Case study of a minibinder for a DUF922 domain-containing protein

The target is a bacterial DUF922 domain-containing protein.

Target sequence: MGLRLLVLFFLLLNTASRDEVTITWNESKKLSWSDFKGNIDPNSDAVAVTASGITFSFSVQQANGRNVSFKANAEAHFYPEQSWYLSDSGNDHILAHEQLHFDITELHVRQLRYGIAQLKVSQNINEDLGELHQKTNADLAKMQHAYDTQTQNSIHMERQAIWSQFVKDELNKFRAYKSK

Starting binder sequence: EKKLKTKSLDISRAKIKFIDDGKPILLTLNEKIEIDDDDGKKKYKITATVENDDDIDEDELKKLVKKGLKLYKKLLKKYVKDDDDEVEIELKIE

A model of the two together, with the target as the first chain:
Amino acid sequence: MGLRLLVLFFLLLNTASRDEVTITWNESKKLSWSDFKGNIDPNSDAVAVTASGITFSFSVQQANGRNVSFKANAEAHFYPEQSWYLSDSGNDHILAHEQLHFDITELHVRQLRYGIAQLKVSQNINEDLGELHQKTNADLAKMQHAYDTQTQNSIHMERQAIWSQFVKDELNKFRAYKSK
Amino acid sequence: EKKLKTKSLDISRAKIKFIDDGKPILLTLNEKIEIDDDDGKKKYKITATVENDDDIDEDELKKLVKKGLKLYKKLLKKYVKDDDDEVEIELKIE
């Protein structure tokens, strides 16, 4: 029988404990500063850091060396132990800015779920899943950076409001793929 | 006002389970993406580590990781079109 390497074409990455505490995005429960439990990085010039991302899992079932089915899941996770803030800067405005970072992660989870729903099992399914995952992560990183840049890290109040509305509208567009 | 900077750490975690003849194999993949912006010039630093939880042959894993990295670089070029931007990728297999 073939090795599992035949199904693993797109996968790269670094250490977080698989047992690390996470918070799954929830429409009804927003982050609070008490969720930011990480150690302050003394080499950073940031006043707050949101660590979040996509937890993606998939499995491919094979028969006689051929792919016959697959399952895939995605979740938006916030990482309390890697997120931190300077207590002197911890106000409602900055918290809302950090919450939108997490909302942007949820948006990309919804987009990934949409992309998964368009996939069909094939002999290229591992490549297709990996490419979709990597594209989604690249898009997420790009949007997260653009958000901080264009809002000047929350300072530009008009841009902050535009981004908040934009993300809200995009989330609604993909509401069929909402995390519970 | 001058110290009001925020940062997003993009953490990707992928769990891959392969089931063949009732044998599950699990591979865990962790990704951390950092973007360092200095006066409008972006440096994308991507640290990638693959955890080989099921004794997958190292040489086969390296081949697949190299192929995946090539596709990832291609995708980044597609979405990062500013000539002043830099991309740095570090890959580790554990």

All structures and outcomes here are computed from models of the interface, and none is measured.

1. Swapping Ala14Glu and Val50Ala in the binder leaves predicted affinity about the same. In the binder's first strand, Ala14 only grazes target Phe56 and His133, whereas the longer glutamate rests against His133. Position 50 has no steady contact with either side chain. The binder shifts on the target, and the starting design is kept.

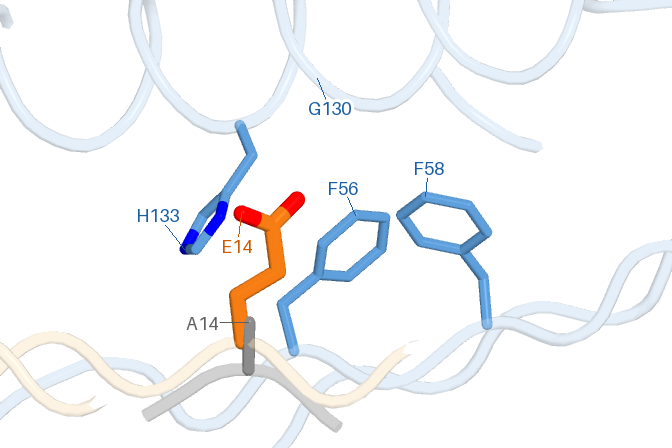
Ala14Glu beside target Phe56, Phe58 and His133, with the old side chain gray, the new one orange and target residues blue. In every panel, a dashed line is a polar contact in that particular model; a bond that most other predictions lack is treated as absent in the text.

2. Ile11Met, Ala14Ile and Pro24Tyr together make a better predicted binder. The pose shifts, and Met11 lies against target Ala51, Ser52 and Tyr79, though a backbone hydrogen bond to target Ile54 is lost. Ile14 reaches target Phe56, Phe58 and His133, while Tyr24 makes no lasting contact. Fuller nonpolar packing at positions 11 and 14 plausibly explains the gain, but neither swap is isolated. All three are carried forward.

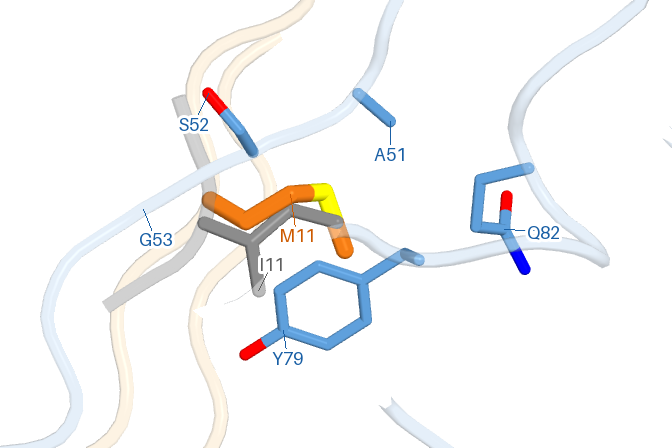
Ile11Met with target Ala51, Ser52, Tyr79 and Gln82.

3. With Asp10Pro and Ile19Ala, predicted affinity increases, and both swaps are kept. Asp10 brushes target Ser52, Ala141 and Gln144, and proline retains only the first of these. Ala19 gives up light contacts with target residues 59 to 62. Elsewhere, binder Thr6 gains a backbone hydrogen bond to target Asn153. Proline restricts backbone rotation and may hold the strand in a suitable shape, although the local contacts do not explain the gain.

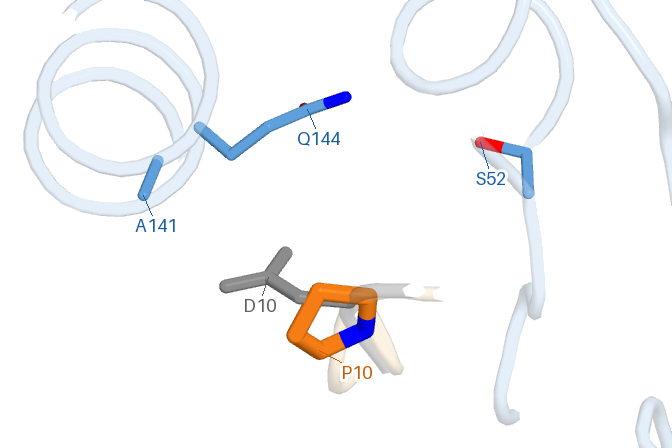
Asp10Pro near target Ser52, Ala141 and Gln144.

4. Leu9Gly with Met11Asn is predicted to be harmful. Leu9 covers target Ala51 and forms backbone hydrogen bonds with target Thr50 and Ser52; glycine loses all of this, and the pose moves. Asn11 hydrogen-bonds to target Gln82 and Ile54 but gives up methionine's packing against Ala51 and Ser52. A more flexible strand with less nonpolar surface probably fits this patch less well. Neither swap is kept.

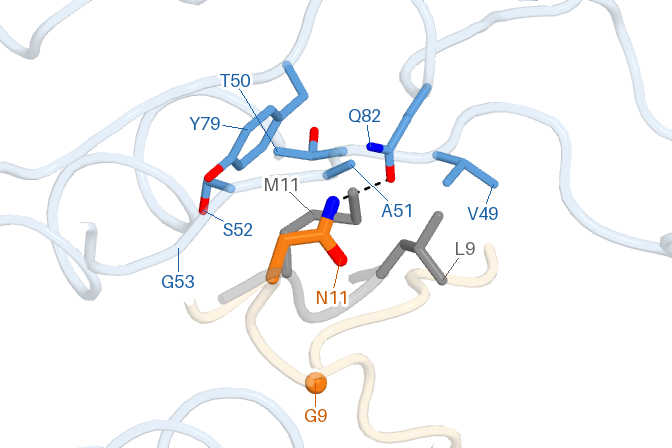
Met11Asn and Leu9Gly along target residues 49 to 53, with target Tyr79 and Gln82.

5. Ser8Ile and Ala19Ile give a design that is superior by the score, and it becomes the best design so far. Ile8 keeps serine's contacts with target His101 and Gln144 and adds target Thr50, suggesting that it fills the site more completely. The restored Ile19 lightly touches target Gln61, and nearby binder Lys17 settles against target Ser59. Either end of the strand could contribute.

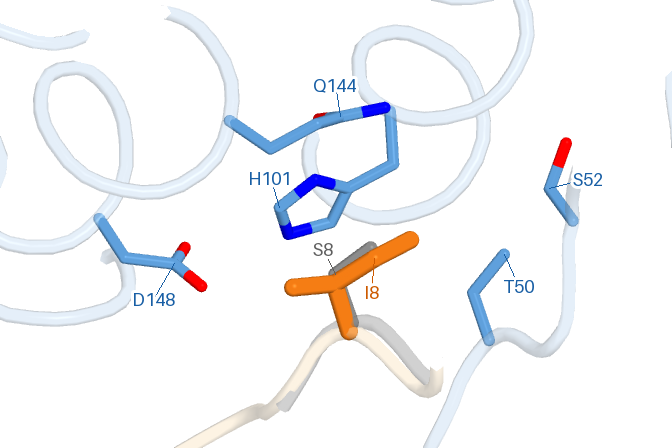
Ser8Ile among target Thr50, His101 and Gln144.

6. Predicted affinity decreases sharply with Met11Asn and Lys15Val, and both are dropped. Asn11 again trades packing against target Ala51 and Ser52 for a hydrogen bond to target Gln82. Val15 preserves backbone pairing with target Phe56 and Phe58 but, being uncharged, loses lysine's salt bridge to target Asp19. Both losses may matter, and the new polar contact does not appear to compensate.

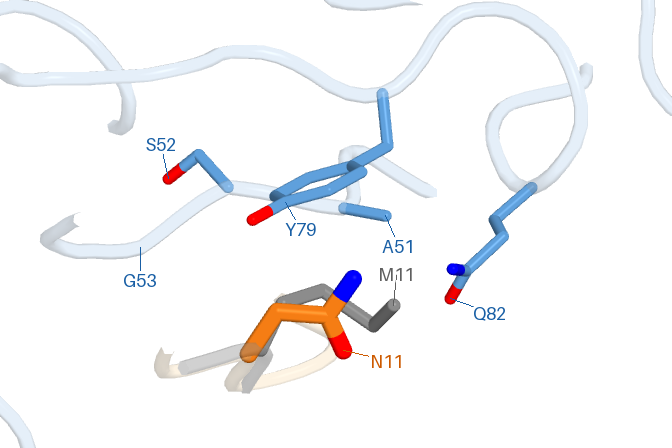
Met11Asn beside target Ala51, Ser52, Tyr79 and Gln82.

7. Lys3Met and Ile8Asn yield a much poorer predicted binder, which is set aside. Met3 meets target Ile155, where lysine only skimmed target Val47. Asn8 stays against target His101 and Gln144 but loses Thr50. Because position 3 gains packing, the likelier cause is the polar amide at position 8, which may shed water without finding a hydrogen-bond partner.

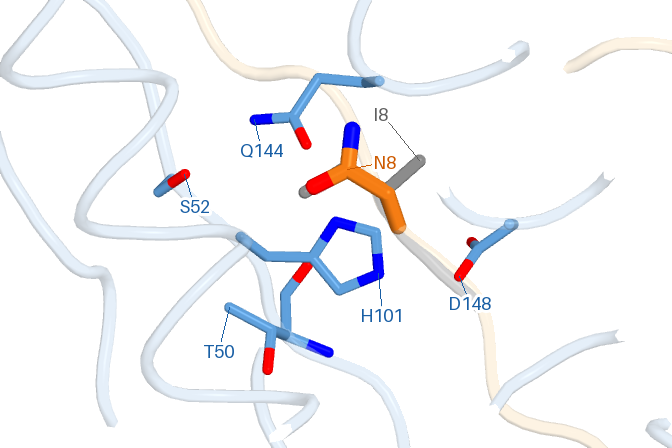
Ile8Asn among target Thr50, His101 and Gln144.

8. The pair Asp85Arg and Glu86Asp is predicted to be very harmful and is not retained. Both original acidic residues lie at the edge of contact with target Arg4, and Asp85 also brushes target Leu3. Neither replacement holds a contact. Placing a positive charge near Arg4 could be unfavorable, but such faint contacts hardly explain so large a decline.

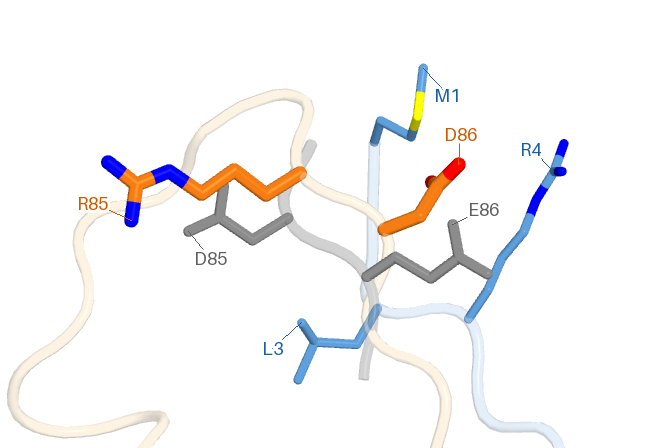
Asp85Arg and Glu86Asp near target Met1, Leu3 and Arg4.

9. Lys5Thr, Asp85Trp and Glu90Phe are together inferior by the score. Thr5 keeps the backbone hydrogen bond with target Val47 but loses the salt bridge to target Asp45. Trp85 leans on target Leu3, and position 90 exchanges target Phe10 for Ala16 and Ser17. Binder Leu4 also loses its hydrogen bond to target Ser154. The weakened loop contacts may outweigh what the aromatic rings add, and the swaps are discarded.

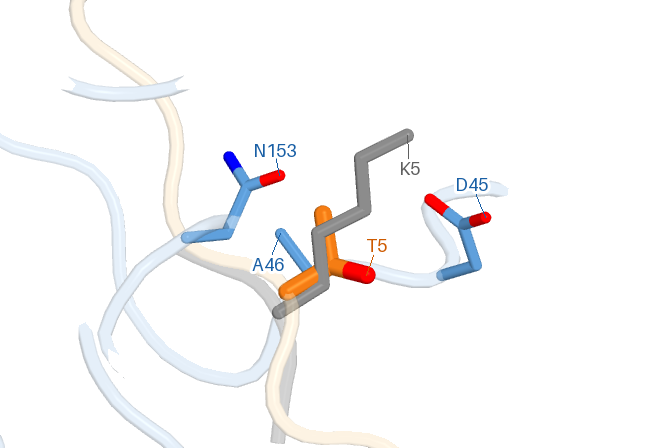
Lys5Thr with target Asp45, Ala46 and Asn153.

10. Thr6Asn, Ile16Phe and Thr49Leu make a far poorer predicted binder, and none is kept. In the best design so far, Thr6 hydrogen-bonds to target His97 and Glu98, Ile16 rests on target Phe58, and Thr49 grazes target Ser17. The variant cannot be placed reliably, so its contacts are unknown. Disruption of threonine's polar network is one possible cause, and crowding by the larger Phe16 is another.

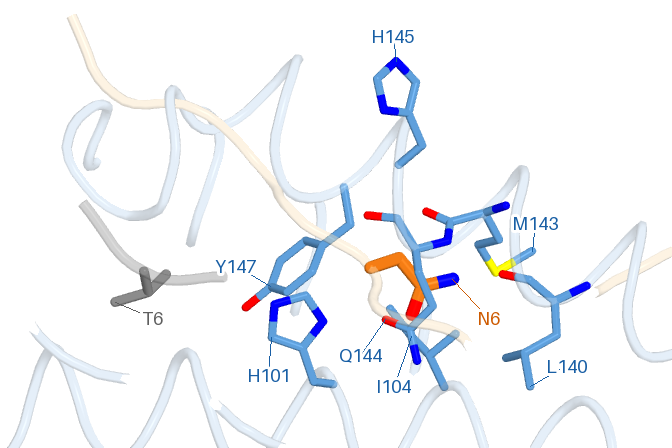
Thr6Asn, with the variant laid onto the earlier design's pose, near target His101, Gln144 and Tyr147.

11. Ile8Pro with Gly68Arg is predicted to be helpful, and both join the best design so far. Pro8 keeps target His101 while releasing Thr50 and Gln144. In the binder's helix, Arg68 reaches out to hydrogen-bond with target Asn126, where glycine had no steady contact. Binder Ile19 also gains backbone pairing with target Val60 and Gln62. The benefit may come from the helix contact, the extended pairing or proline's rigidity.

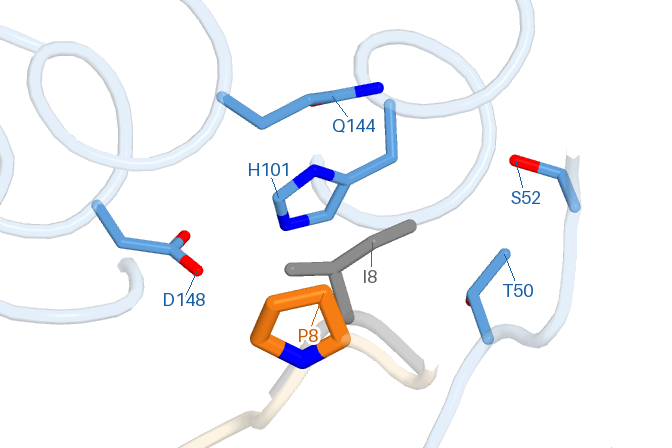
Ile8Pro among target Thr50, His101 and Gln144.

12. After Ile14Gln and Leu71Tyr, predicted affinity decreases, so the earlier residues stay. Gln14 touches target His133 as isoleucine does, and Tyr71 keeps leucine's contact with target Glu127 while adding a hydrogen bond to its backbone. These contacts give no clear reason for the decline. Possibly the aromatic surroundings of position 14 suit isoleucine better than a polar amide.

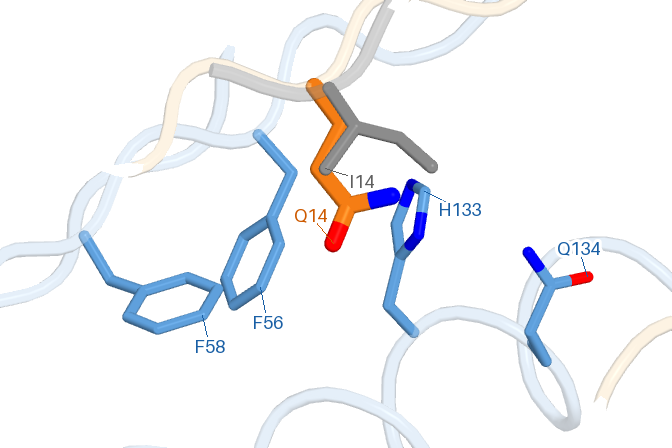
Ile14Gln beside target Phe56, Phe58, His133 and Gln134.

13. The binder swaps Leu76Gln, Tyr79His and Val80Thr produce a poorer predicted binder and are dropped. Position 76 remains in marginal contact with target Gln134. His79 reproduces tyrosine's hydrogen bond to target Glu131 and its packing along that helix. Thr80, however, loses valine's contact with Gln134. That loss, or the greater polarity of this stretch of binder helix, may be responsible.

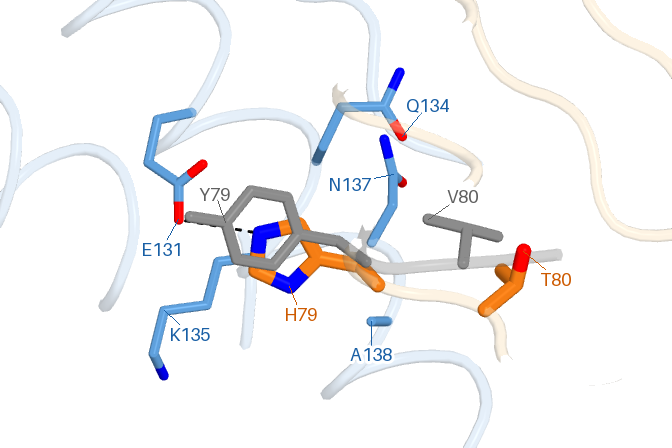
Binder Tyr79His and Val80Thr opposite target Glu131, Gln134 and Lys135.

14. Combining Leu4Ser, Arg13Glu and Arg68Leu is predicted to be severely harmful, and the variant is discarded. Beforehand, Leu4 makes a backbone hydrogen bond to target Ser154, Arg13 bonds to the backbone of target Glu20, and Arg68 bonds to target Asn126. No trustworthy arrangement emerges afterward. Glu13 might be repelled by target Asp19 and Glu20, and leucine's side chain cannot replace arginine's hydrogen bond, but the effects cannot be separated.

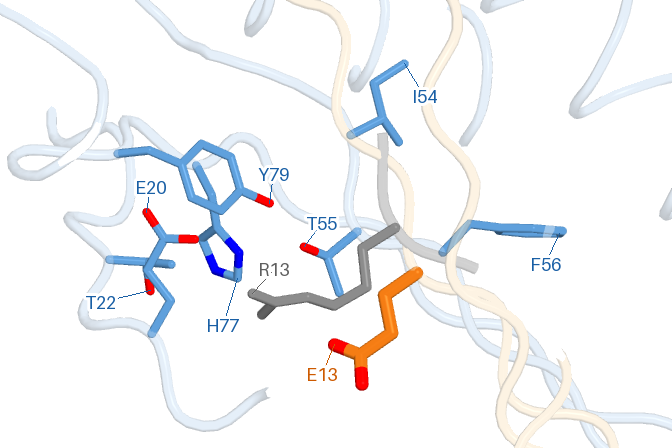
Arg13Glu near target Glu20, Thr22 and Thr55.

15. Lys3Met and Lys17Arg are predicted to be harmless, with no clear benefit, so the best design so far stands. Position 3 trades target Asp45 for Ile155. Arg17, like lysine, pairs with the backbone of target Phe58 and Val60 and lies against Ser59. The tolerance of Met3 here supports the inference that Ile8Asn drives the decline in round 7.

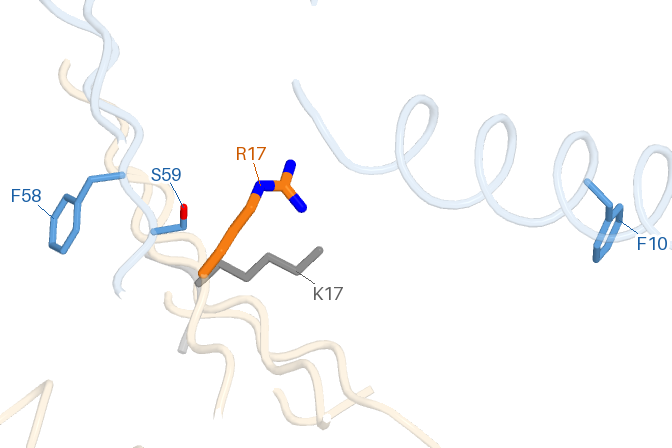
Lys17Arg with target Phe10, Phe58 and Ser59.

16. A variant with Pro8Thr, Arg13Pro and Lys15Val is far inferior by the score and is not kept. Thr8 gains a hydrogen bond to target His101. Pro13, which has no backbone NH to donate, loses the pairing with target Ile54, as well as arginine's bond to target Glu20. Val15 again forfeits the salt bridge to target Asp19, and the pose shifts. The losses in the middle of the strand probably dominate.

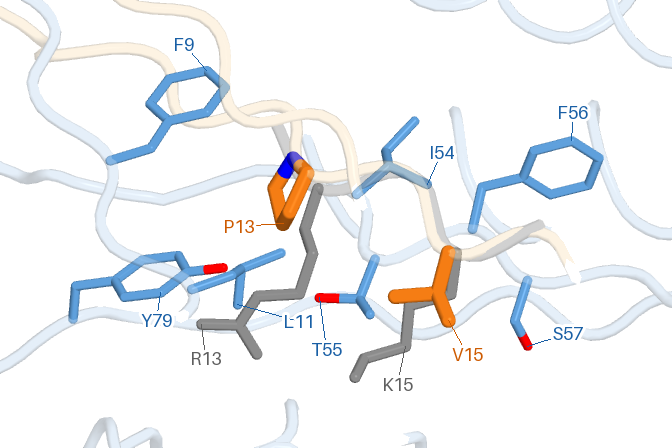
Arg13Pro and Lys15Val along target Ile54, Thr55, Phe56 and Ser57.

17. With Lys5Thr and Leu9Tyr, predicted affinity decreases greatly, and both are rejected. Thr5 loses the salt bridge to target Asp45, as in round 9. Tyr9 keeps leucine's backbone bonds and its contact with target Ala51, but the binder shifts and its Met11 comes away from target Ala51 and Ser52. The bulky ring may displace its neighbor, compounding the lost charge pair.

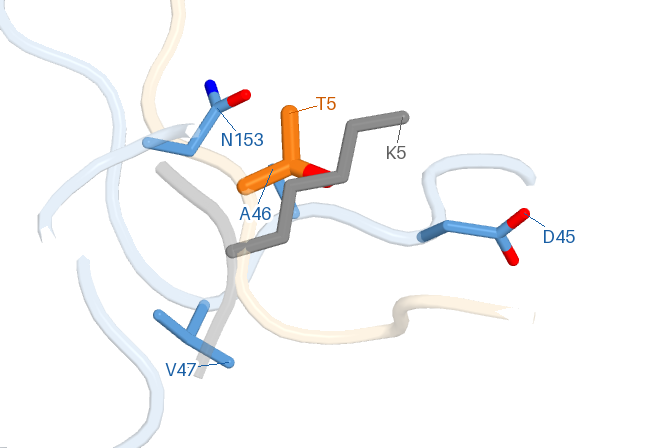
Lys5Thr beside target Asp45, Ala46, Val47 and Asn153.

18. Pro8Leu and Gly22Met give a poorer predicted binder, and neither is adopted. Leu8 adds target Thr50 and Gln144 to proline's contact with His101, while position 22 stays off the interface. The pose changes, and hydrogen bonds from binder Arg13 to target Glu20 and from binder Lys32 to target Gln82 disappear. Extra local packing seems to come at the cost of fit elsewhere.

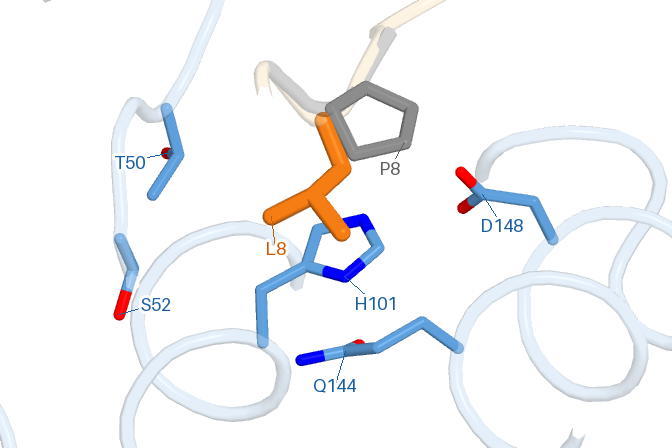
Pro8Leu among target Thr50, His101 and Gln144.

The best design overall comes from round 11 and is a far better predicted binder than the start. It differs by Ser8Pro, Asp10Pro, Ile11Met, Ala14Ile, Pro24Tyr and Gly68Arg, and its interface is predicted with confidence.

Final binder sequence: EKKLKTKPLPMSRIKIKFIDDGKYILLTLNEKIEIDDDDGKKKYKITATVENDDDIDEDELKKLVKKRLKLYKKLLKKYVKDDDDEVEIELKIE

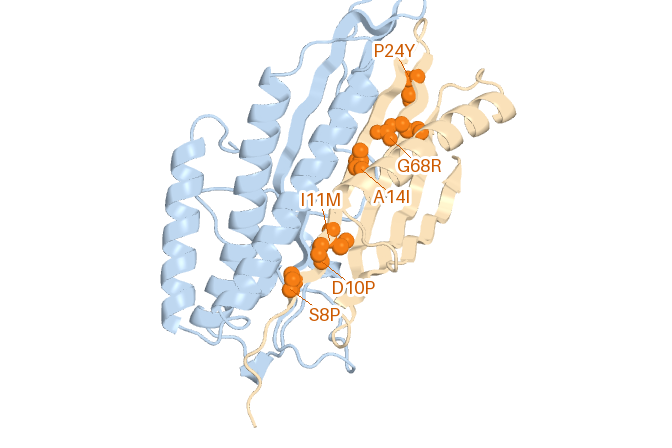
The whole final complex, with the target pale blue, the binder pale orange and side chains that differ from the start as orange spheres.

The predictions favor a binder whose first strand and preceding loop pair, backbone to backbone, along target Val47 to Gln62. Nonpolar side chains support this pairing: binder Leu9 and Met11 over target Ala51, Ile14 against target His133, and Ile16 against target Phe58. Proline is accommodated at binder positions 8 and 10.

The favored polar residues have specific partners. Binder Lys5 and Lys15 form salt bridges with target Asp45 and Asp19, Arg13 reaches the backbone of target Glu20, and Thr6 bonds to target His97 and Glu98. The binder's helix supplies a second surface, with Arg68 at target Asn126 and Leu75, Tyr79 and Val80 around target Gln134.

Because the swaps come in groups, preferences at single positions remain inferences. The predictions argue against removing the positive charges at binder positions 5, 13 and 15, placing asparagine at 8 or 11, putting glycine or tyrosine at 9, and interrupting the backbone pairing with proline at 13. They tend to favor an added contact only when the rest of the strand stays well seated.